Side-chain replacements in an antibody against a ribbon-helix-helix protein

The target is a ribbon-helix-helix domain-containing protein from Pseudomonadota.

Target sequence: MCELFIKADAAQWQSRTHSLRIDGVATSIRIENHFWDTLAEIGARDGMTVAQLITRLWHEAMDADHDLGNFTSFLRVCCARYHALIAAGDVSADLHMPIAGHPAQEILAREQQRRGLRVN

Starting antibody Fv, with heavy (H:) and light (L:) chains each numbered sequentially: VH: EVQLVESGGGLVQPGGSLRLSCAASGFSSGLIYYNWVRQAPGKGLEWVSWIWSKGGISYYADSVKGRFTISRDNAKNSLSLQMNSLRDEDTAVYYCARFEETEPDQLTEVWGQGTTVTVSS VL: DIQMTQSPSSVSASVGDRVTITCRASQGINSDVAWYQQKPGKAPKFLIYAASTLHSGVPSRFSGSGSGTDFTLTISSLQPEDFATYYCLQDYKRPWTFGGGTKVEIK

This is the structural model for those sequences.
Amino acid sequence: MCELFIKADAAQWQSRTHSLRIDGVATSIRIENHFWDTLAEIGARDGMTVAQLITRLWHEAMDADHDLGNFTSFLRVCCARYHALIAAGDVSADLHMPIAGHPAQEILAREQQRRGLRVN
Amino acid sequence: EVQLVESGGGLVQPGGSLRLSCAASGFSSGLIYYNWVRQAPGKGLEWVSWIWSKGGISYYADSVKGRFTISRDNAKNSLSLQMNSLRDEDTAVYYCARFEETEPDQLTEVWGQGTTVTVSS
Amino acid sequence: DIQMTQSPSSVSASVGDRVTITCRASQGINSDVAWYQQKPGKAPKFLIYAASTLHSGVPSRFSGSGSGTDFTLTISSLQPEDFATYYCLQDYKRPWTFGGGTKVEIK
């Protein structure tokens, strides 16, 4: 059981810090290489560098009034959701299909149903 | 230091085909993207094609869609541009360009010296 | 497609002059602009990306500014080696498009 996780390439969970400027403000992001690789794939599907993707996600999160106090956690969750949405068949596994072309509201609704949110 | 060498240019008749190659020397561990950019005689720069080296995701200018194919040779760490159904307006110097994103705000971009394609009837 | 309108098409200047080149995008492109220098018979040289970030090894007399639709490349004190053609490029949305170029010539 543990062999599948323990013998994975150790480079995947090595952290790497990247600095970028968002609206002229220096921002430092430290995240594991696995997530940098995932961000690169997401970005490339829509023709963006990792820096461009992060900058757009930052602006979109600000426009939606999200708390950006833990932006690194937000990025990790985006990566995890990306893989989960592909596994669920909601996002195409064909890397030539842009992310932006997917029906976001329908996908969000299906994701919410899978999480079993029946709170009242 | 990374260096790029283009090859495969030449004289071809309209409707013909050519395959351009771009050999990269040097080691890299960052995120690598390749471009083909062309420049017609006496004209400005025109983007032709782009590829993400790891995932094989590629894009094309409208003027070349369906005629040109960018690809990567996994064994040689090299780039190719297969050009079919060539037209007079494809006459240009073709540059390969490689950029590497090692960190945000730290892009490096290297260009080859170009290879000349002449399409004449 | 996003059009990049570059101006002026040429400028005559002397060594030591301040030279300003502009590009205007046909739509908002955030800061996704690069600037290139090209000398006759040579490949383009990467100068600036993300509108204002200097590529490694580029002299500090080069600077870039702007966001949205209006972008500027400035050479604060022109040197003999700076006589060349300059291009902007938007890398916001494919197809990526170059400006028409600005030739900087000796007065």

Every structure and outcome here is a computed prediction, not a laboratory measurement.

The first mutant, H:E103G, removes a CDR-H3 glutamate that rests against the target's His18. Predicted binding is weaker. The model cannot place this mutant with confidence, so there are no reliable contacts to explain why.

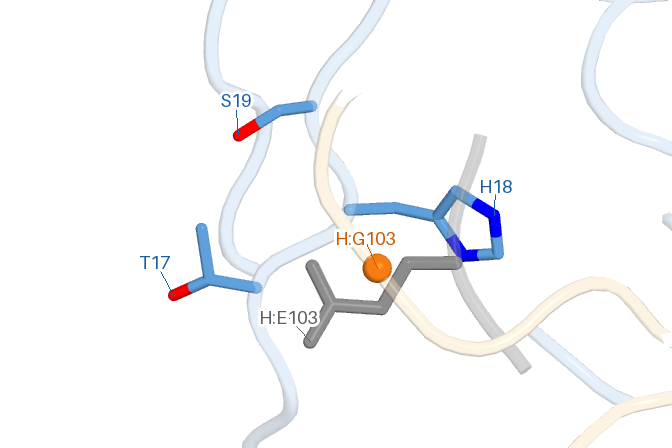
H:E103G, with the old residue in gray, the new one in orange, and target Thr17, His18 and Ser19 in blue. These views use one predicted model apiece and draw its polar contacts as dashes; the text follows the consensus of the predictions, so the two can differ.

L:R94M replaces a CDR-L3 arginine that lies against target Asp46. Predicted affinity rises, and this becomes the working design. The methionine meets target Gly47, while H:Tyr33 picks up Thr49 and other contacts rearrange. An uncharged side chain may fit this target loop better, though the benefit could also come from those wider adjustments.

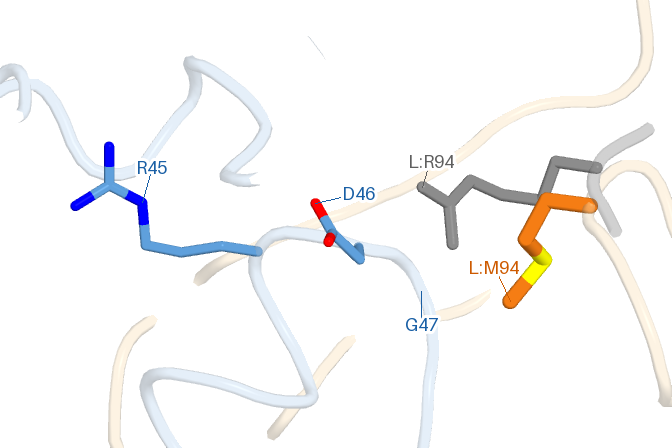
L:R94M beside target Arg45, Asp46 and Gly47.

Next, H:W50H is paired with L:M94T. The CDR-H2 tryptophan covers target Ala44, Gly47 and Met48, and the methionine also touches Gly47. By the model, this mutant is less likely to bind, so it is set aside. Neither smaller residue keeps a steady contact, and the antibody shifts on the target. Lost nonpolar bulk is a plausible cause, but the two replacements cannot be judged separately.

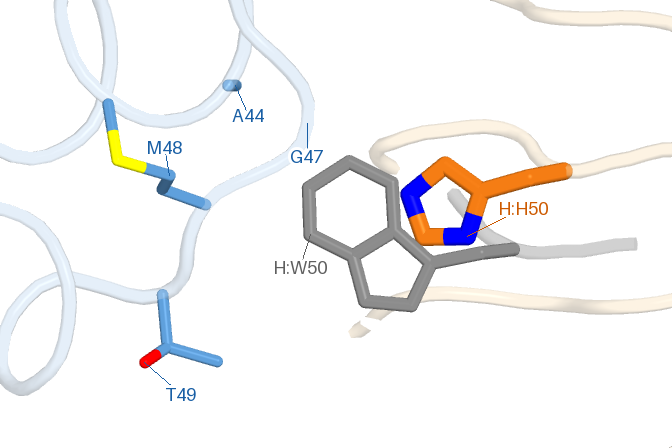
H:W50H with target Ala44, Gly47, Met48 and Thr49.

H:E101T shortens a CDR-H3 glutamate that, in the working design, only grazes target His18, Thr49, Val50 and Ala51. Predicted binding is about the same, and the glutamate stays. Threonine settles against His18, perhaps making up for the faint contacts it replaces.

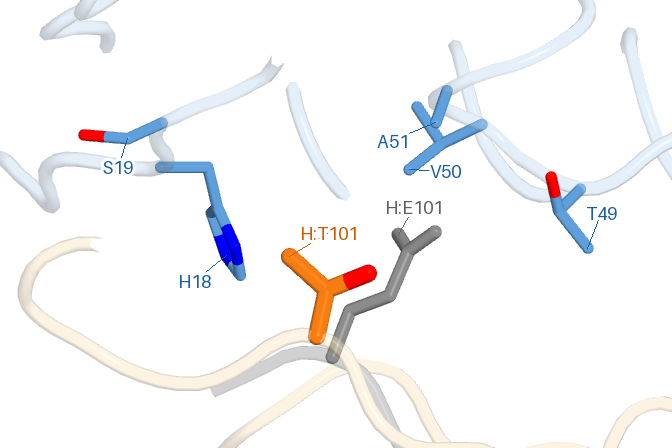
H:E101T among target His18, Ser19, Thr49, Val50 and Ala51.

H:E101I puts a nonpolar side chain in place of the same loosely engaged glutamate. Predicted affinity holds level, leaving the working design unchanged. Isoleucine also leans on target His18, while a hydrogen bond from the H:Ser29 backbone to target Arg16 disappears. In this setting, the position seems to tolerate quite different chemistry.

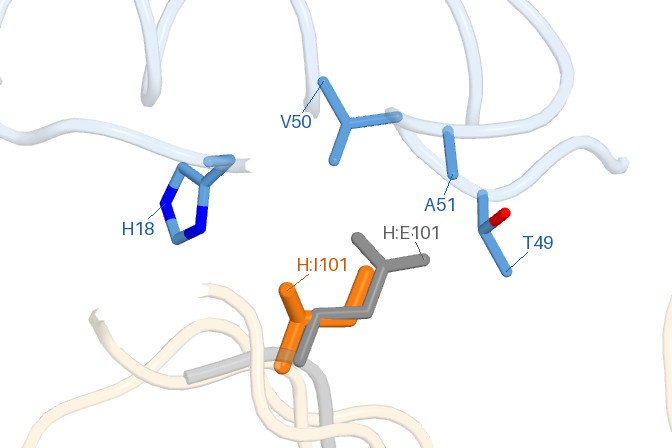
H:E101I near target His18, Thr49, Val50 and Ala51.

H:E103G now returns, this time on top of L:R94M. Here the glutamate lies along target Arg16 and Thr17 and hydrogen-bonds to the Thr17 backbone. Predicted binding is stronger, and the replacement is kept. Glycine merely brushes target Ser19, but L:Asp91 regains a hydrogen bond to target Gln52 that went missing with L:R94M. The glutamate sits differently in the two backgrounds, which may be why removing it has opposite effects.

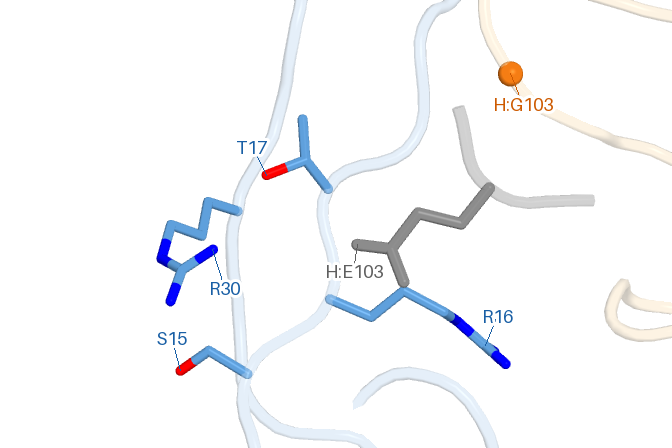
H:E103G with target Ser15, Arg16, Thr17 and Arg30.

The next mutant combines H:L31N and H:S58T. The CDR-H1 leucine touches target His18 and Val50, while the CDR-H2 serine has no stable partner. Predicted affinity rises, and both replacements join the working design. The new residues make only glancing contact, asparagine with target Ala40 and Val50 and threonine with His96. Some contacts fade elsewhere, but H:Glu101 now presses on target Val50, and H:Pro104 on His18 and Leu20. Removing the leucine may make room for CDR-H3, although neither replacement is tested alone.

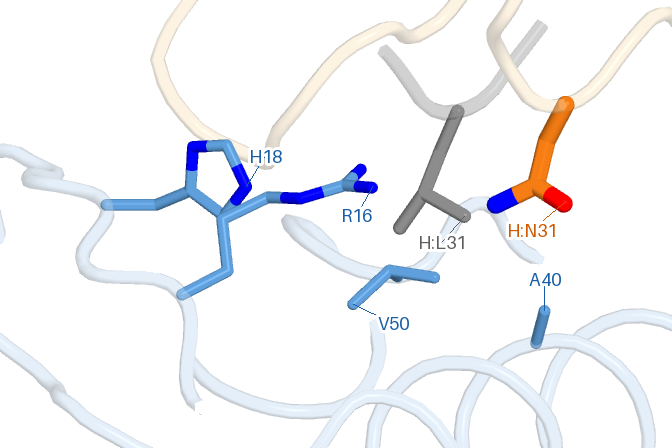
H:L31N near target Arg16, His18, Ala40 and Val50.

H:I57V comes together with L:N30L. The CDR-H2 isoleucine spans target Ala44, Arg45 and Leu95, and the CDR-L1 asparagine just reaches target Arg56. The model finds this mutant more likely to bind, so both are carried forward. Valine keeps only the Leu95 contact, while leucine finds target His59. New packing against the histidine ring could account for the gain, but the shorter valine may also contribute.

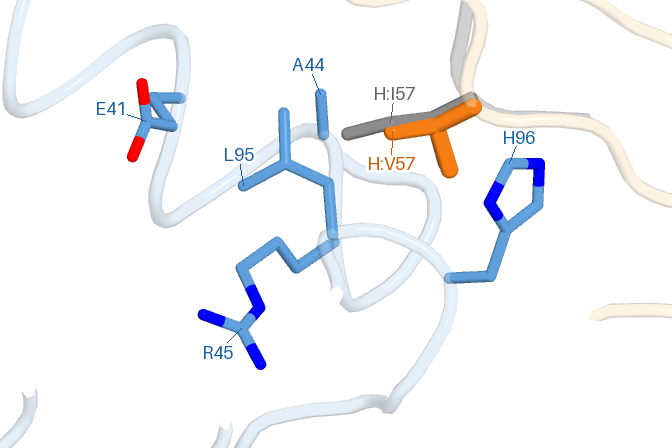
H:I57V among target Glu41, Ala44, Arg45, Leu95 and His96.

H:E101Q turns an acid into an amide of similar size. By now the glutamate rests on target Val50 and hydrogen-bonds to the backbone of Val50 and Ala51. Predicted affinity falls sharply, and the glutamate is retained. Of those contacts, glutamine keeps only the bond to Val50. A carboxylate accepts hydrogen bonds through both oxygens, which probably suits neighboring backbone NH groups. Threonine and isoleucine may have been tolerated earlier because the glutamate was then only loosely engaged.

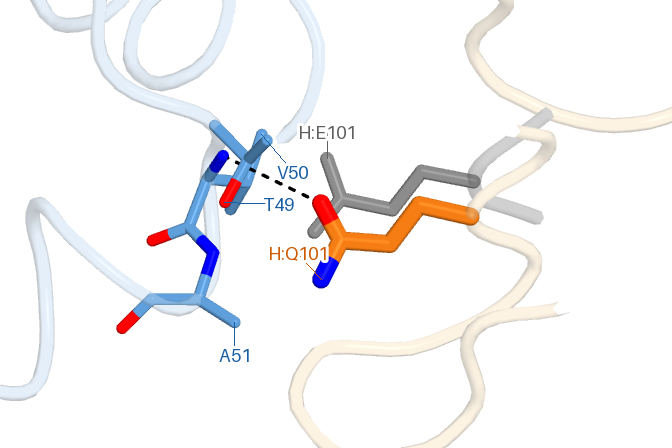
H:E101Q beside target Thr49, Val50 and Ala51.

L:D32N and L:Y92L alter two partners of target Arg56. The aspartate forms a salt bridge with it and also touches target Gln52, while the tyrosine lies against the arginine and hydrogen-bonds to it through its own backbone. The result is weaker predicted binding, and the pair is dropped. Asparagine only skims target Gln52 and Thr55, and leucine hardly reaches Arg56. Losing the charge pairing, the aromatic packing or both is the likely cost.

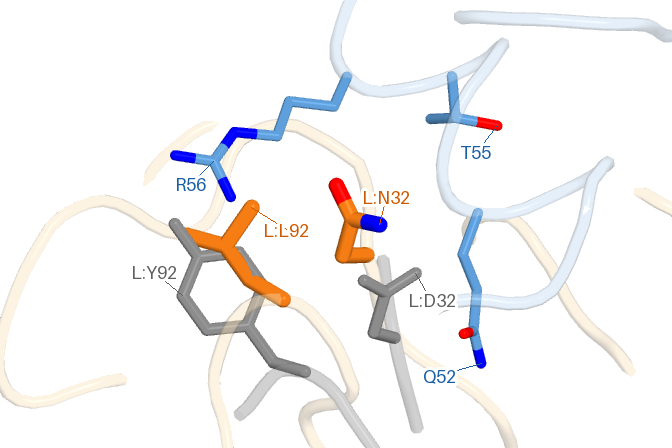
L:D32N and L:Y92L with target Gln52, Thr55 and Arg56.

H:P104L is tried with L:K93G. The CDR-H3 proline nestles among target His18, Leu20, Trp36 and Ala51, whereas the CDR-L3 lysine makes no lasting contact. Predicted binding is essentially unchanged, and neither is adopted. Leucine keeps the proline's partners and adds target Val50 and Ile54, glycine stays unengaged, and H:Asp105 loses its packing against target Ser19. This largely nonpolar patch appears to have room for leucine, with no evident reward in this pairing.

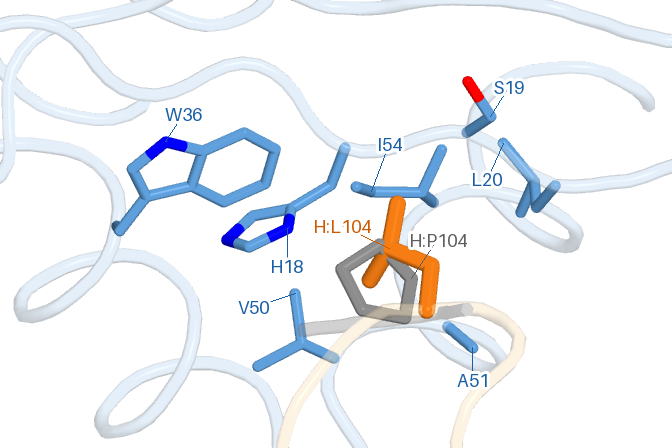
H:P104L among target His18, Leu20, Trp36, Val50, Ala51 and Ile54.

Another mutant joins H:N31V to H:Y59N. The asparagine lightly touches target Ala40 and Val50. The CDR-H2 tyrosine lies across target Arg45, Asp46 and Gly47 and hydrogen-bonds to the Arg45 backbone. Predicted binding is far weaker, so the working design stands. Valine gains a hold on Val50, but H:Asn59 only brushes Gly47, and H:Glu101 loses its bond to Val50. Disturbing CDR-H2 and CDR-H3 together may explain the size of the drop.

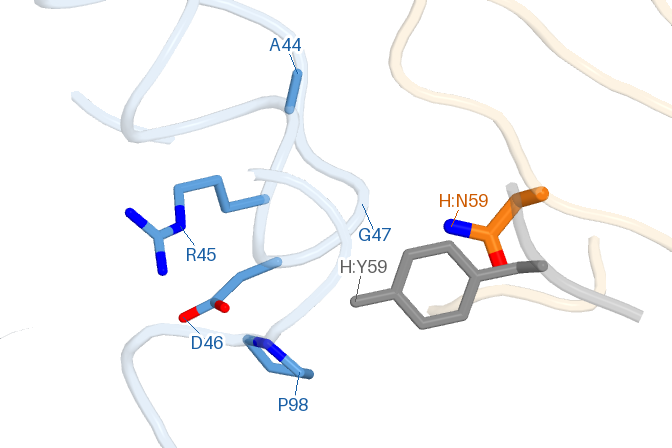
H:Y59N, as part of the double mutant, with target Ala44, Arg45, Asp46, Gly47 and Pro98.

H:Y59N alone takes the same tyrosine off target Arg45, Asp46 and Gly47. Predicted affinity falls, though less steeply than for the pair, and the tyrosine stays. Asparagine holds no steady contact, probably because it is too short to cover this stretch. The comparison suggests that H:N31V adds its own penalty in the double mutant.

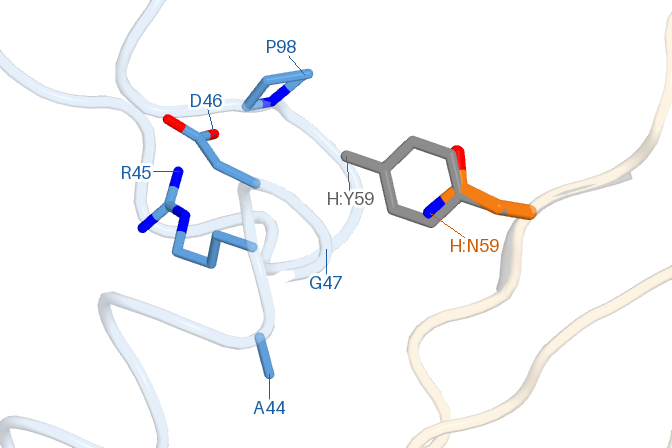
H:Y59N alone, with target Ala44, Arg45, Asp46, Gly47 and Pro98.

H:N31F places an aromatic ring where asparagine grazes target Ala40 and Val50. By the model, this mutant is much less likely to bind, and it is not kept. Phenylalanine contacts target Trp36, Asp37, Ala40 and Val50, while H:Pro104 loses Trp36. The added contacts do not explain the drop, but the ring may compete with CDR-H3 for the same surface.

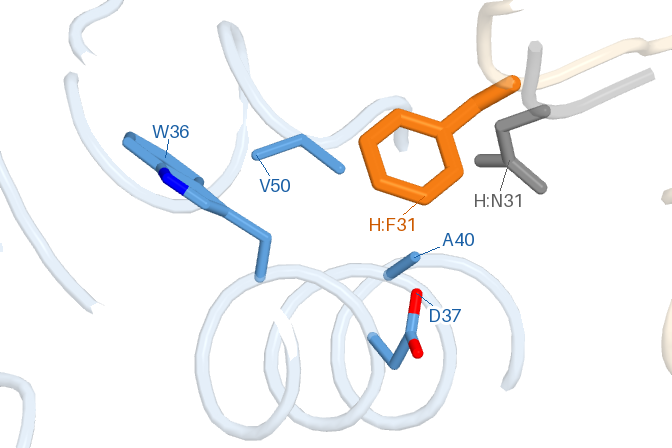
H:N31F against target Trp36, Asp37, Ala40 and Val50.

The best design overall carries H:L31N, H:I57V, H:S58T, H:E103G, L:N30L and L:R94M. Its predicted binding is far stronger than the starting antibody's, and its interface is modelled with confidence.

Final sequence: VH: EVQLVESGGGLVQPGGSLRLSCAASGFSSGNIYYNWVRQAPGKGLEWVSWIWSKGGVTYYADSVKGRFTISRDNAKNSLSLQMNSLRDEDTAVYYCARFEETGPDQLTEVWGQGTTVTVSS VL: DIQMTQSPSSVSASVGDRVTITCRASQGILSDVAWYQQKPGKAPKFLIYAASTLHSGVPSRFSGSGSGTDFTLTISSLQPEDFATYYCLQDYKMPWTFGGGTKVEIK

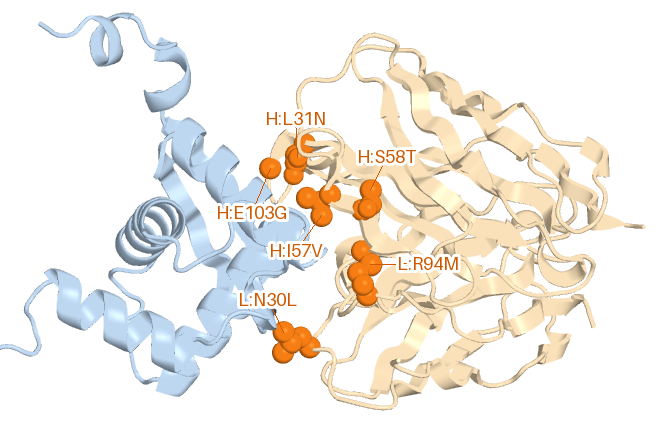
The final complex, with the target in pale blue, the antibody in pale orange, and side chains that differ from the start as orange spheres.

Against this target, the predictions favor aromatic residues in CDR-H2, with H:Trp50, H:Trp52 and H:Tyr59 covering the target from Ala40 to Gly47. They also favor well-placed acids: H:Glu101 at the backbone of target Val50 and Ala51, and L:Asp32, supported by L:Tyr92, at target Arg56. Nonpolar side chains complete the interface, with L:Met94 on target Gly47, L:Leu30 on His59, H:Val57 on Leu95, and proline or leucine at H:104 near Leu20 and Trp36.

A small polar residue appears to suit H:31, while glycine at H:103 helps only in the background carrying L:Met94. The changes to avoid are shrinking H:Tyr59, shrinking H:Trp50 and L:Met94 together, stripping target Arg56 of its partners, neutralizing H:Glu101 once it is engaged, and putting hydrophobic bulk at H:31, even when it touches more of the target.